User: The target is the divalent-cation tolerance protein CutA from Pseudomonadota.

Target sequence: MAVLIVFSTFPDTASARKAAGRLVEEGAAACASILPGVSSIYRWQGKIEESSEVLLMIKTTQDAYTRLESSLMGCHPYELPEILAVRTEAGLPGYLEWVAEATAHNNK

Starting minibinder: RRYSELSEGEQERLRRRRRRLFRRLREEARRGADEAATDREADRLVRKYGRYFPPRAFAGIRAVLEAERRQ

Expert: All structures and binding outcomes here are predictions from computer modelling, not measurements.

User: Binder Pro55 is in a loop, with no reliably modelled contacts. Is P55F something I'd regret ordering?

Expert: Probably; predicted binding gets worse. Neither version docks convincingly, so contacts cannot explain it. Proline restricts the backbone, and the loop may need that stiffness.

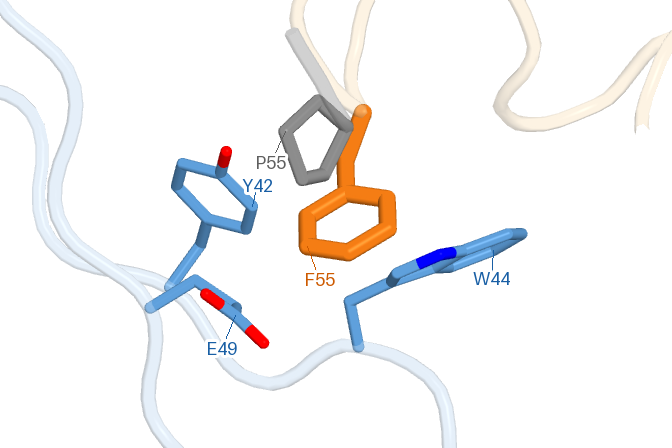
P55F near target Tyr42, Trp44 and Glu49, with the old side chain gray, the new one orange and target residues blue. The close-ups each come from a single predicted structure, whose polar contacts are dashed; the text counts only contacts that most of the models share.

User: Binder Arg19, in the first helix, also lacks dependable contacts. What is the expected outcome of R19D?

Expert: Probably diminished binding. The placement stays uncertain, so I can only suggest that a short, negative side chain suits this spot less than a long, positive one.

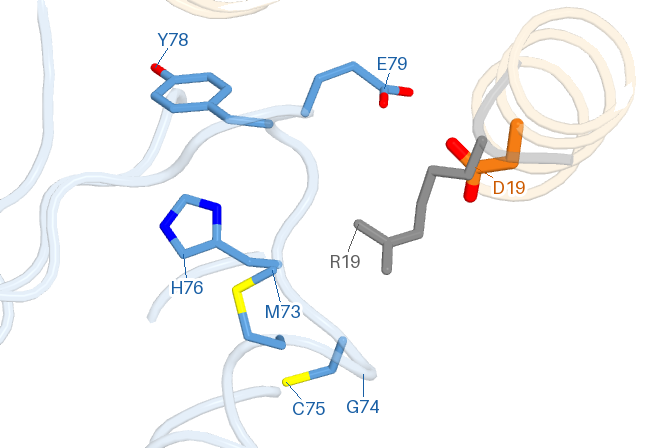
R19D with target Met73, His76, Tyr78 and Glu79.

User: Quick sanity check on A57L, at a binder loop position with no known partner: gain, loss, or wash?

Expert: A predicted wash. The larger side chain does not settle the binder on the target, and the starting design stays.

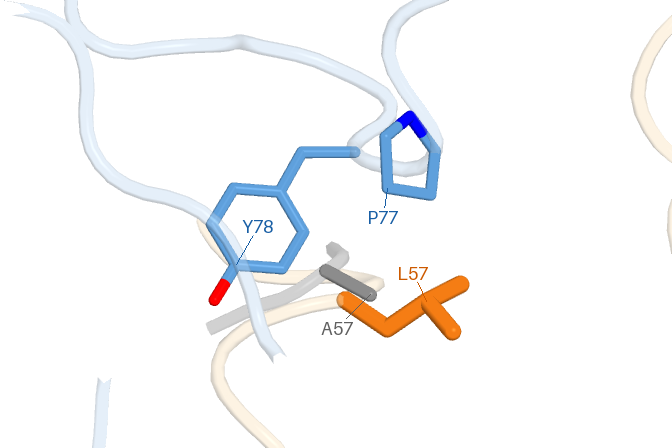
A57L with target Pro77 and Tyr78.

User: Binder Ile61, in the third helix, has no established contacts. Does the I61V variant bind more or less avidly?

Expert: About equally, by prediction. Removing one carbon leaves the docking just as uncertain, and the substitution is not kept.

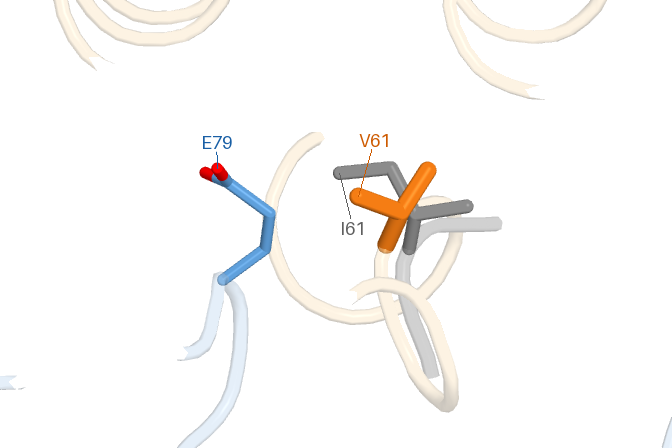
I61V with target Glu79.

User: Binder Arg18, in the first helix, has no clear partner either. Would I regret R18M?

Expert: No, predicted binding improves, and this becomes the best design so far. The binder now has a credible placement, with Met18 grazing target Pro77 and Glu79. Such light contact explains little; an uncharged, flexible side chain may simply let the neighbouring residues settle against the target.

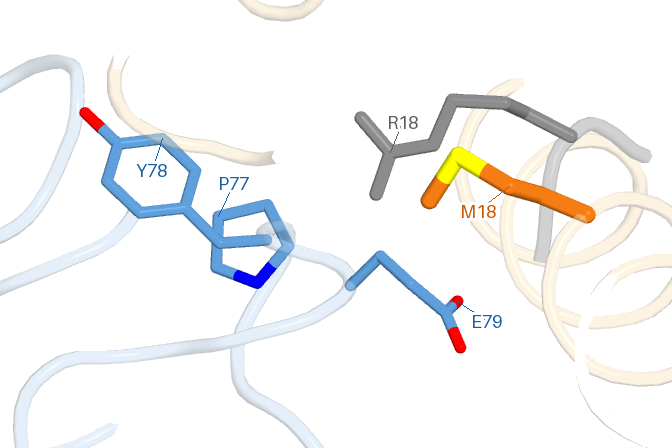
R18M with target Pro77, Tyr78 and Glu79.

User: In that design, binder loop residue Arg56 forms salt bridges with target Glu53 and Glu82, hydrogen bonds to Thr9 and, through the backbone, Tyr42, and lies against Ser40. Binder Val64, in the third helix, touches target Leu80. What is expected of R56L with V64I?

Expert: Probably diminished binding. The model no longer places the binder reliably. Leucine cannot pair with the two glutamates, which is the likelier cause, though the substitutions are not separated.

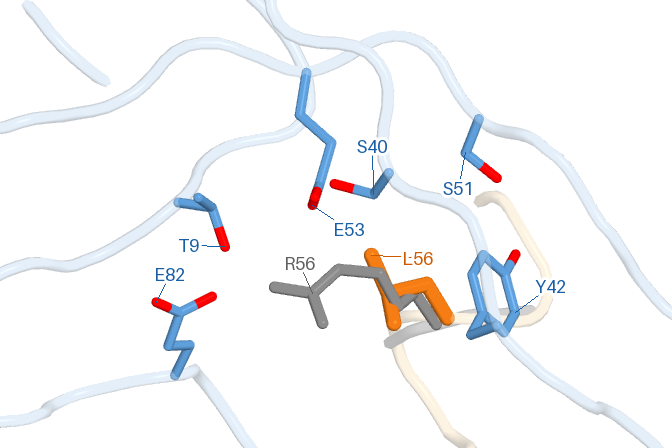
R56L with target Thr9, Tyr42, Glu53 and Glu82.

User: Binder Phe58, in the same loop, rests against target Glu79. F58N: gain, loss, or wash?

Expert: A large predicted loss, and the docking becomes uncertain. Small, polar asparagine probably cannot replace the broad packing surface of the ring.

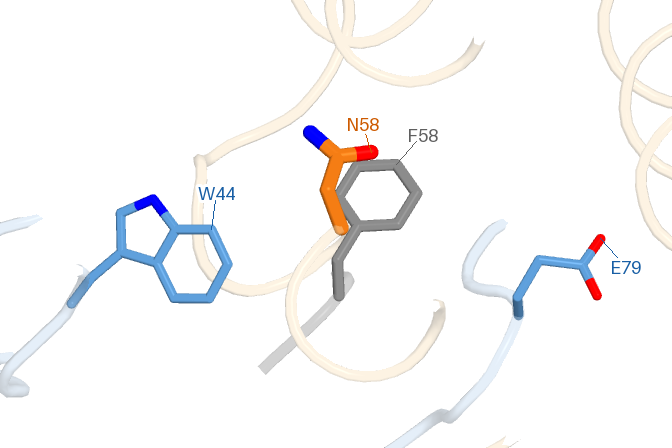
F58N with target Trp44 and Glu79.

User: Binder Ala57 now touches target Tyr78 and makes backbone-to-backbone hydrogen bonds with Glu79 and Leu80. Does A57E bind more or less avidly?

Expert: Less avidly, the prediction says, with no trustworthy placement. Leucine was neutral here, albeit in a poorly docked design, so the trouble may be less size than a negative charge near the target's glutamates.

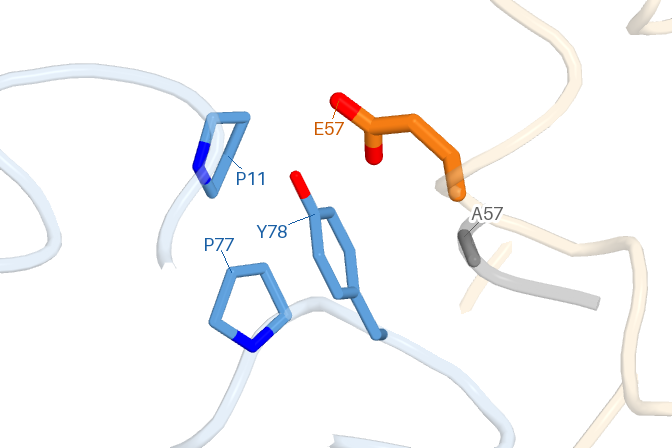
A57E with target Pro11, Pro77 and Tyr78.

User: Binder Arg15, in the first helix, leans on target Pro77, and Arg56 pairs with target Glu53 and Glu82. Would I regret R15I with R56K?

Expert: No, predicted binding improves, and both are carried forward. Ile15 still meets Pro77, while Lys56 keeps the salt bridges and hydrogen bonds but leaves target Ser40. Binder Tyr3 and Ile61 gain contact with target Pro11 and Leu80 respectively, and binder Val46 loses target Trp44. Isoleucine plausibly suits the nonpolar proline ring while lysine preserves the charge, but neither can be credited alone.

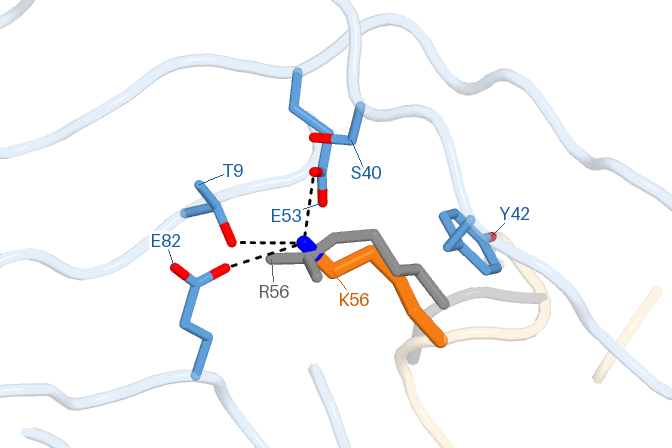
R56K with target Thr9, Tyr42, Glu53 and Glu82.

User: Binder Arg19 hydrogen bonds to the target backbone at Met73, Gly74 and His76, and Lys56 holds the two glutamates. What is expected of R19I with K56R?

Expert: Probably much diminished binding, with no dependable docking. Arginine has already been compatible with position 56, so suspicion falls on Ile19, whose side chain cannot donate hydrogen bonds. That would fit the R19D result, though it is not isolated here.

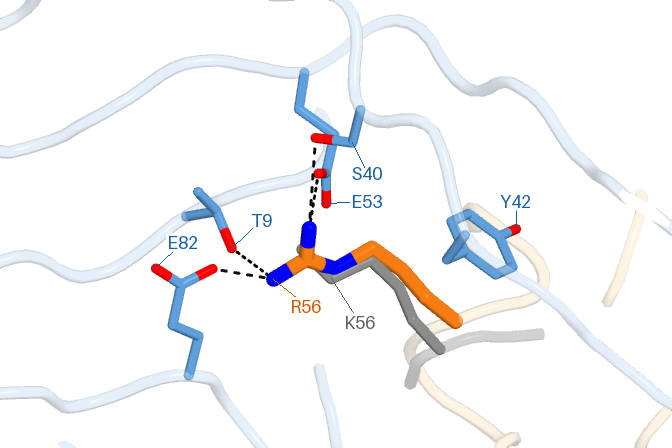
K56R with target Thr9, Tyr42, Glu53 and Glu82.

User: Binder loop residue Phe53 sits against target Pro77 and Tyr78. F53Y: gain, loss, or wash?

Expert: A large predicted loss. Tyr53 keeps both contacts and adds a hydrogen bond to the backbone of Pro77, while binder Ile61 loses target Leu80. Accommodating the hydroxyl may shift the binder or cost more than the new bond repays.

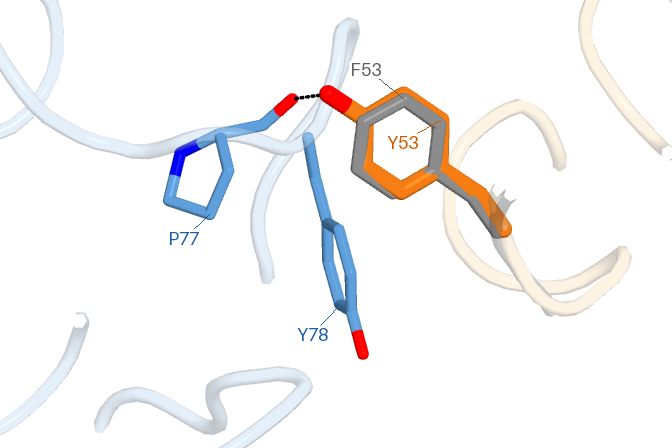
F53Y with target Pro77 and Tyr78.

User: Binder Phe58 still lies against target Glu79. Does F58P bind more or less avidly?

Expert: Far less avidly in the model, which cannot place it with confidence. As with asparagine, losing the aromatic ring is the likely cause, and proline may also distort the loop.

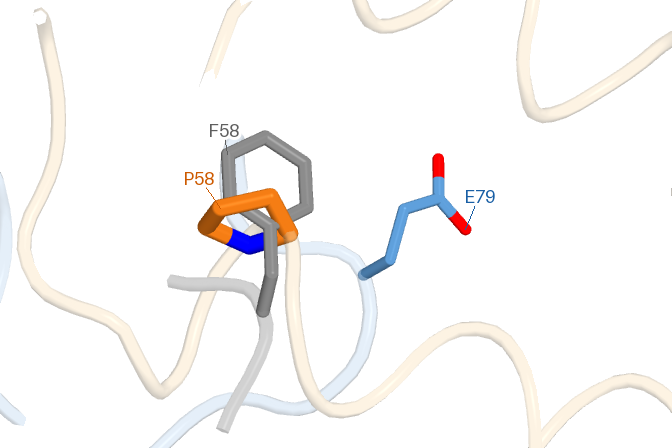
F58P with target Glu79.

User: Binder loop residue Ala59 only brushes target Trp44 and Leu80. Would I regret A59L?

Expert: No, predicted binding improves, making this the best design so far. Leu59 nestles against target Tyr42 and Trp44, while binder Val46 regains Trp44 and Lys56 reaches target Ser40. The larger nonpolar side chain probably fills space beside the aromatic rings that alanine leaves empty.

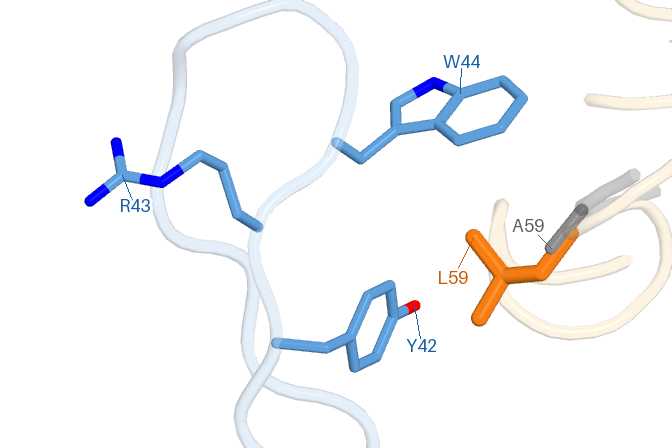
A59L with target Tyr42, Arg43 and Trp44.

User: In the binder's first helix, Arg19 bonds to the backbone of target Met73 and His76, and Phe22 touches target Glu79. What is expected of R19K with F22H?

Expert: Probably much diminished binding. Lys19 keeps those bonds, His22 adds one to Glu79, and binder Glu12 gains a salt bridge with target Lys18. However, binder Phe58 moves from Glu79 to target Trp44, Ala57 loses its backbone bond to target Leu80, and Lys56 leaves target Ser40. That loop disturbance may outweigh the gains, and either substitution could be responsible.

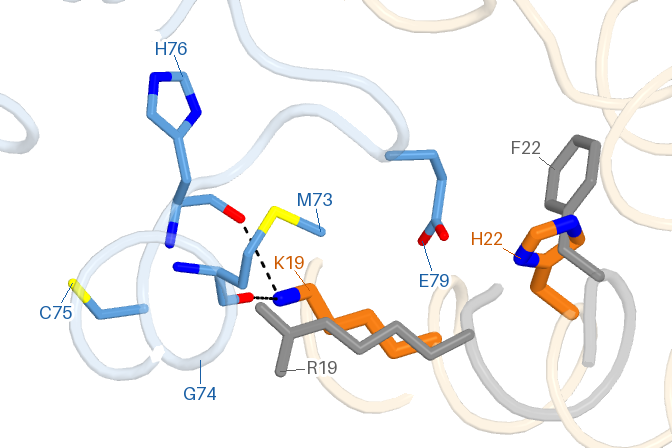
R19K and F22H with target Met73, His76 and Glu79.

User: Binder Val46, in the second helix, touches target Trp44. V46L: gain, loss, or wash?

Expert: A predicted gain, so it is kept. Leu46 also meets Trp44, and its longer reach probably fits the ring better. Elsewhere, binder Ser4 hydrogen bonds to target Asp12, Met18 packs against target Glu79 and Arg19 bonds to the backbone of target Tyr78, although Val64 loses target Leu80.

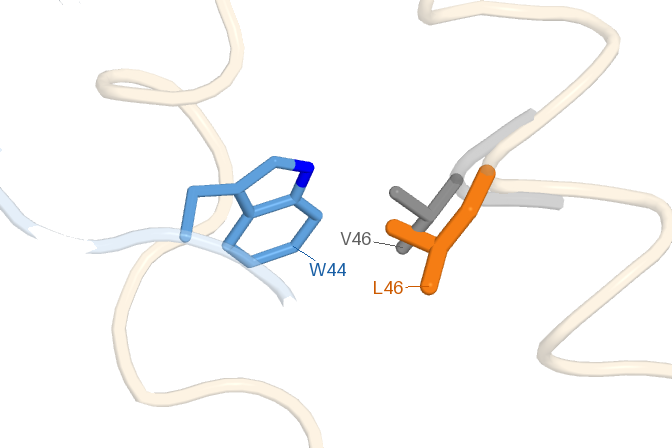
V46L with target Trp44.

User: Binder Arg31 and Arg40, in the first and second helices, make no lasting target contact. Does R31A with R40A bind more or less avidly?

Expert: About equally, by prediction, and the pair is not kept. Neither alanine engages the target, and binder Pro54 loses target Ser51 at no evident cost. These charges seem too remote to matter.

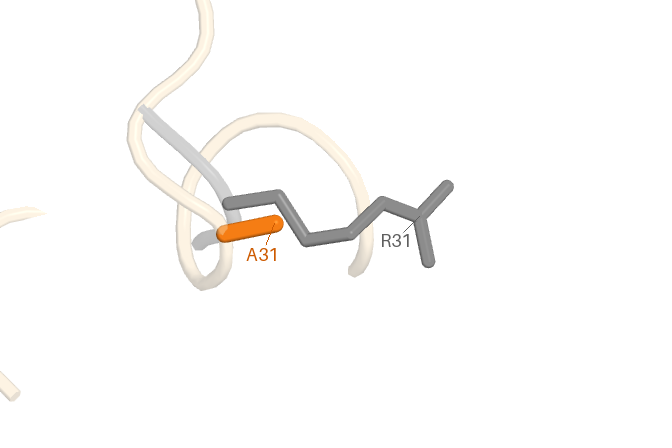
R31A, with no target residue close enough to draw.

User: Binder Arg62, in the third helix, has no steady partner on the target. Would I regret R62K?

Expert: Not really; predicted binding is essentially unchanged, and Arg62 stays. Lysine keeps the charge and likewise stays clear of the target.

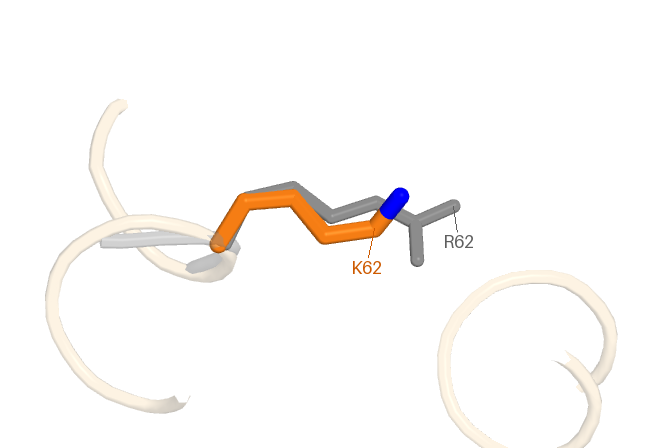
R62K, with no target residue near enough to show.

User: Binder Ala36, in the second helix, is also off the interface. What is expected of A36E?

Expert: Probably unchanged binding, so it is not adopted. Glu36 finds no target partner, and the contact between binder Pro54 and target Ser51 again appears dispensable.

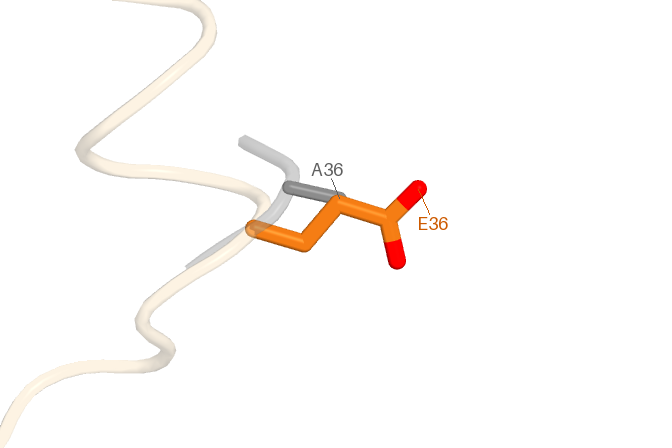
A36E, with no target residue within drawing range.

User: Binder Tyr3, in the N-terminal loop, rests on target Pro11 and Pro77. Y3I: gain, loss, or wash?

Expert: A large predicted loss. Ile3 holds neither proline, and binder Ser4 loses its hydrogen bond and packing with target Asp12. Aromatic rings stack well on proline, and isoleucine probably lacks the reach and flat face to anchor this end.

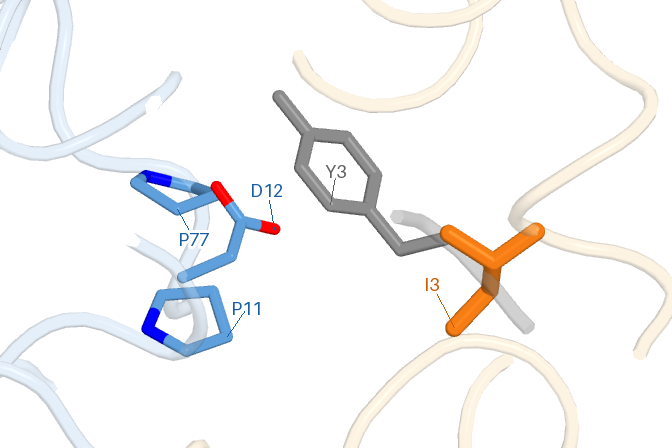
Y3I with target Pro11, Asp12 and Pro77.

User: Which design is best overall, and what does this target want?

Expert: The best carries R15I, R18M, V46L, R56K and A59L, and is predicted to bind far better than the start.

Final sequence: RRYSELSEGEQERLIRRMRRLFRRLREEARRGADEAATDREADRLLRKYGRYFPPKAFLGIRAVLEAERRQ

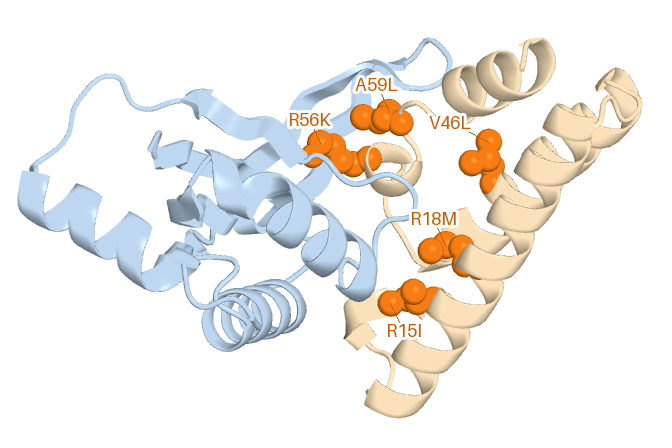
The final complex, with the target pale blue, the binder pale orange and side chains that differ from the start as orange spheres.

The predictions favor a binder that grips the target's Pro77 to Leu80 loop. Binder Tyr3, Ile15 and Phe53 pack around Pro77, and Met18, Phe22 and Phe58 against Glu79. Ala57 pairs with that loop's backbone, while Arg19 supplies hydrogen bonds and, with Arg26, salt bridges to Glu79.

On the target's strands, they favor a positive side chain at binder position 56 for Glu53 and Glu82, and nonpolar cover for the aromatic rings: Leu46 on Trp44, and Pro55 and Leu59 on both Tyr42 and Trp44.

They disfavor removing the aromatic rings at binder positions 3 and 58, acidic residues at 19 or 57, phenylalanine at 55 and a hydroxyl on Phe53. Extra hydrogen bonds do not guarantee better predicted binding, and the substitutions at remote positions 31, 36, 40 and 62 make little difference.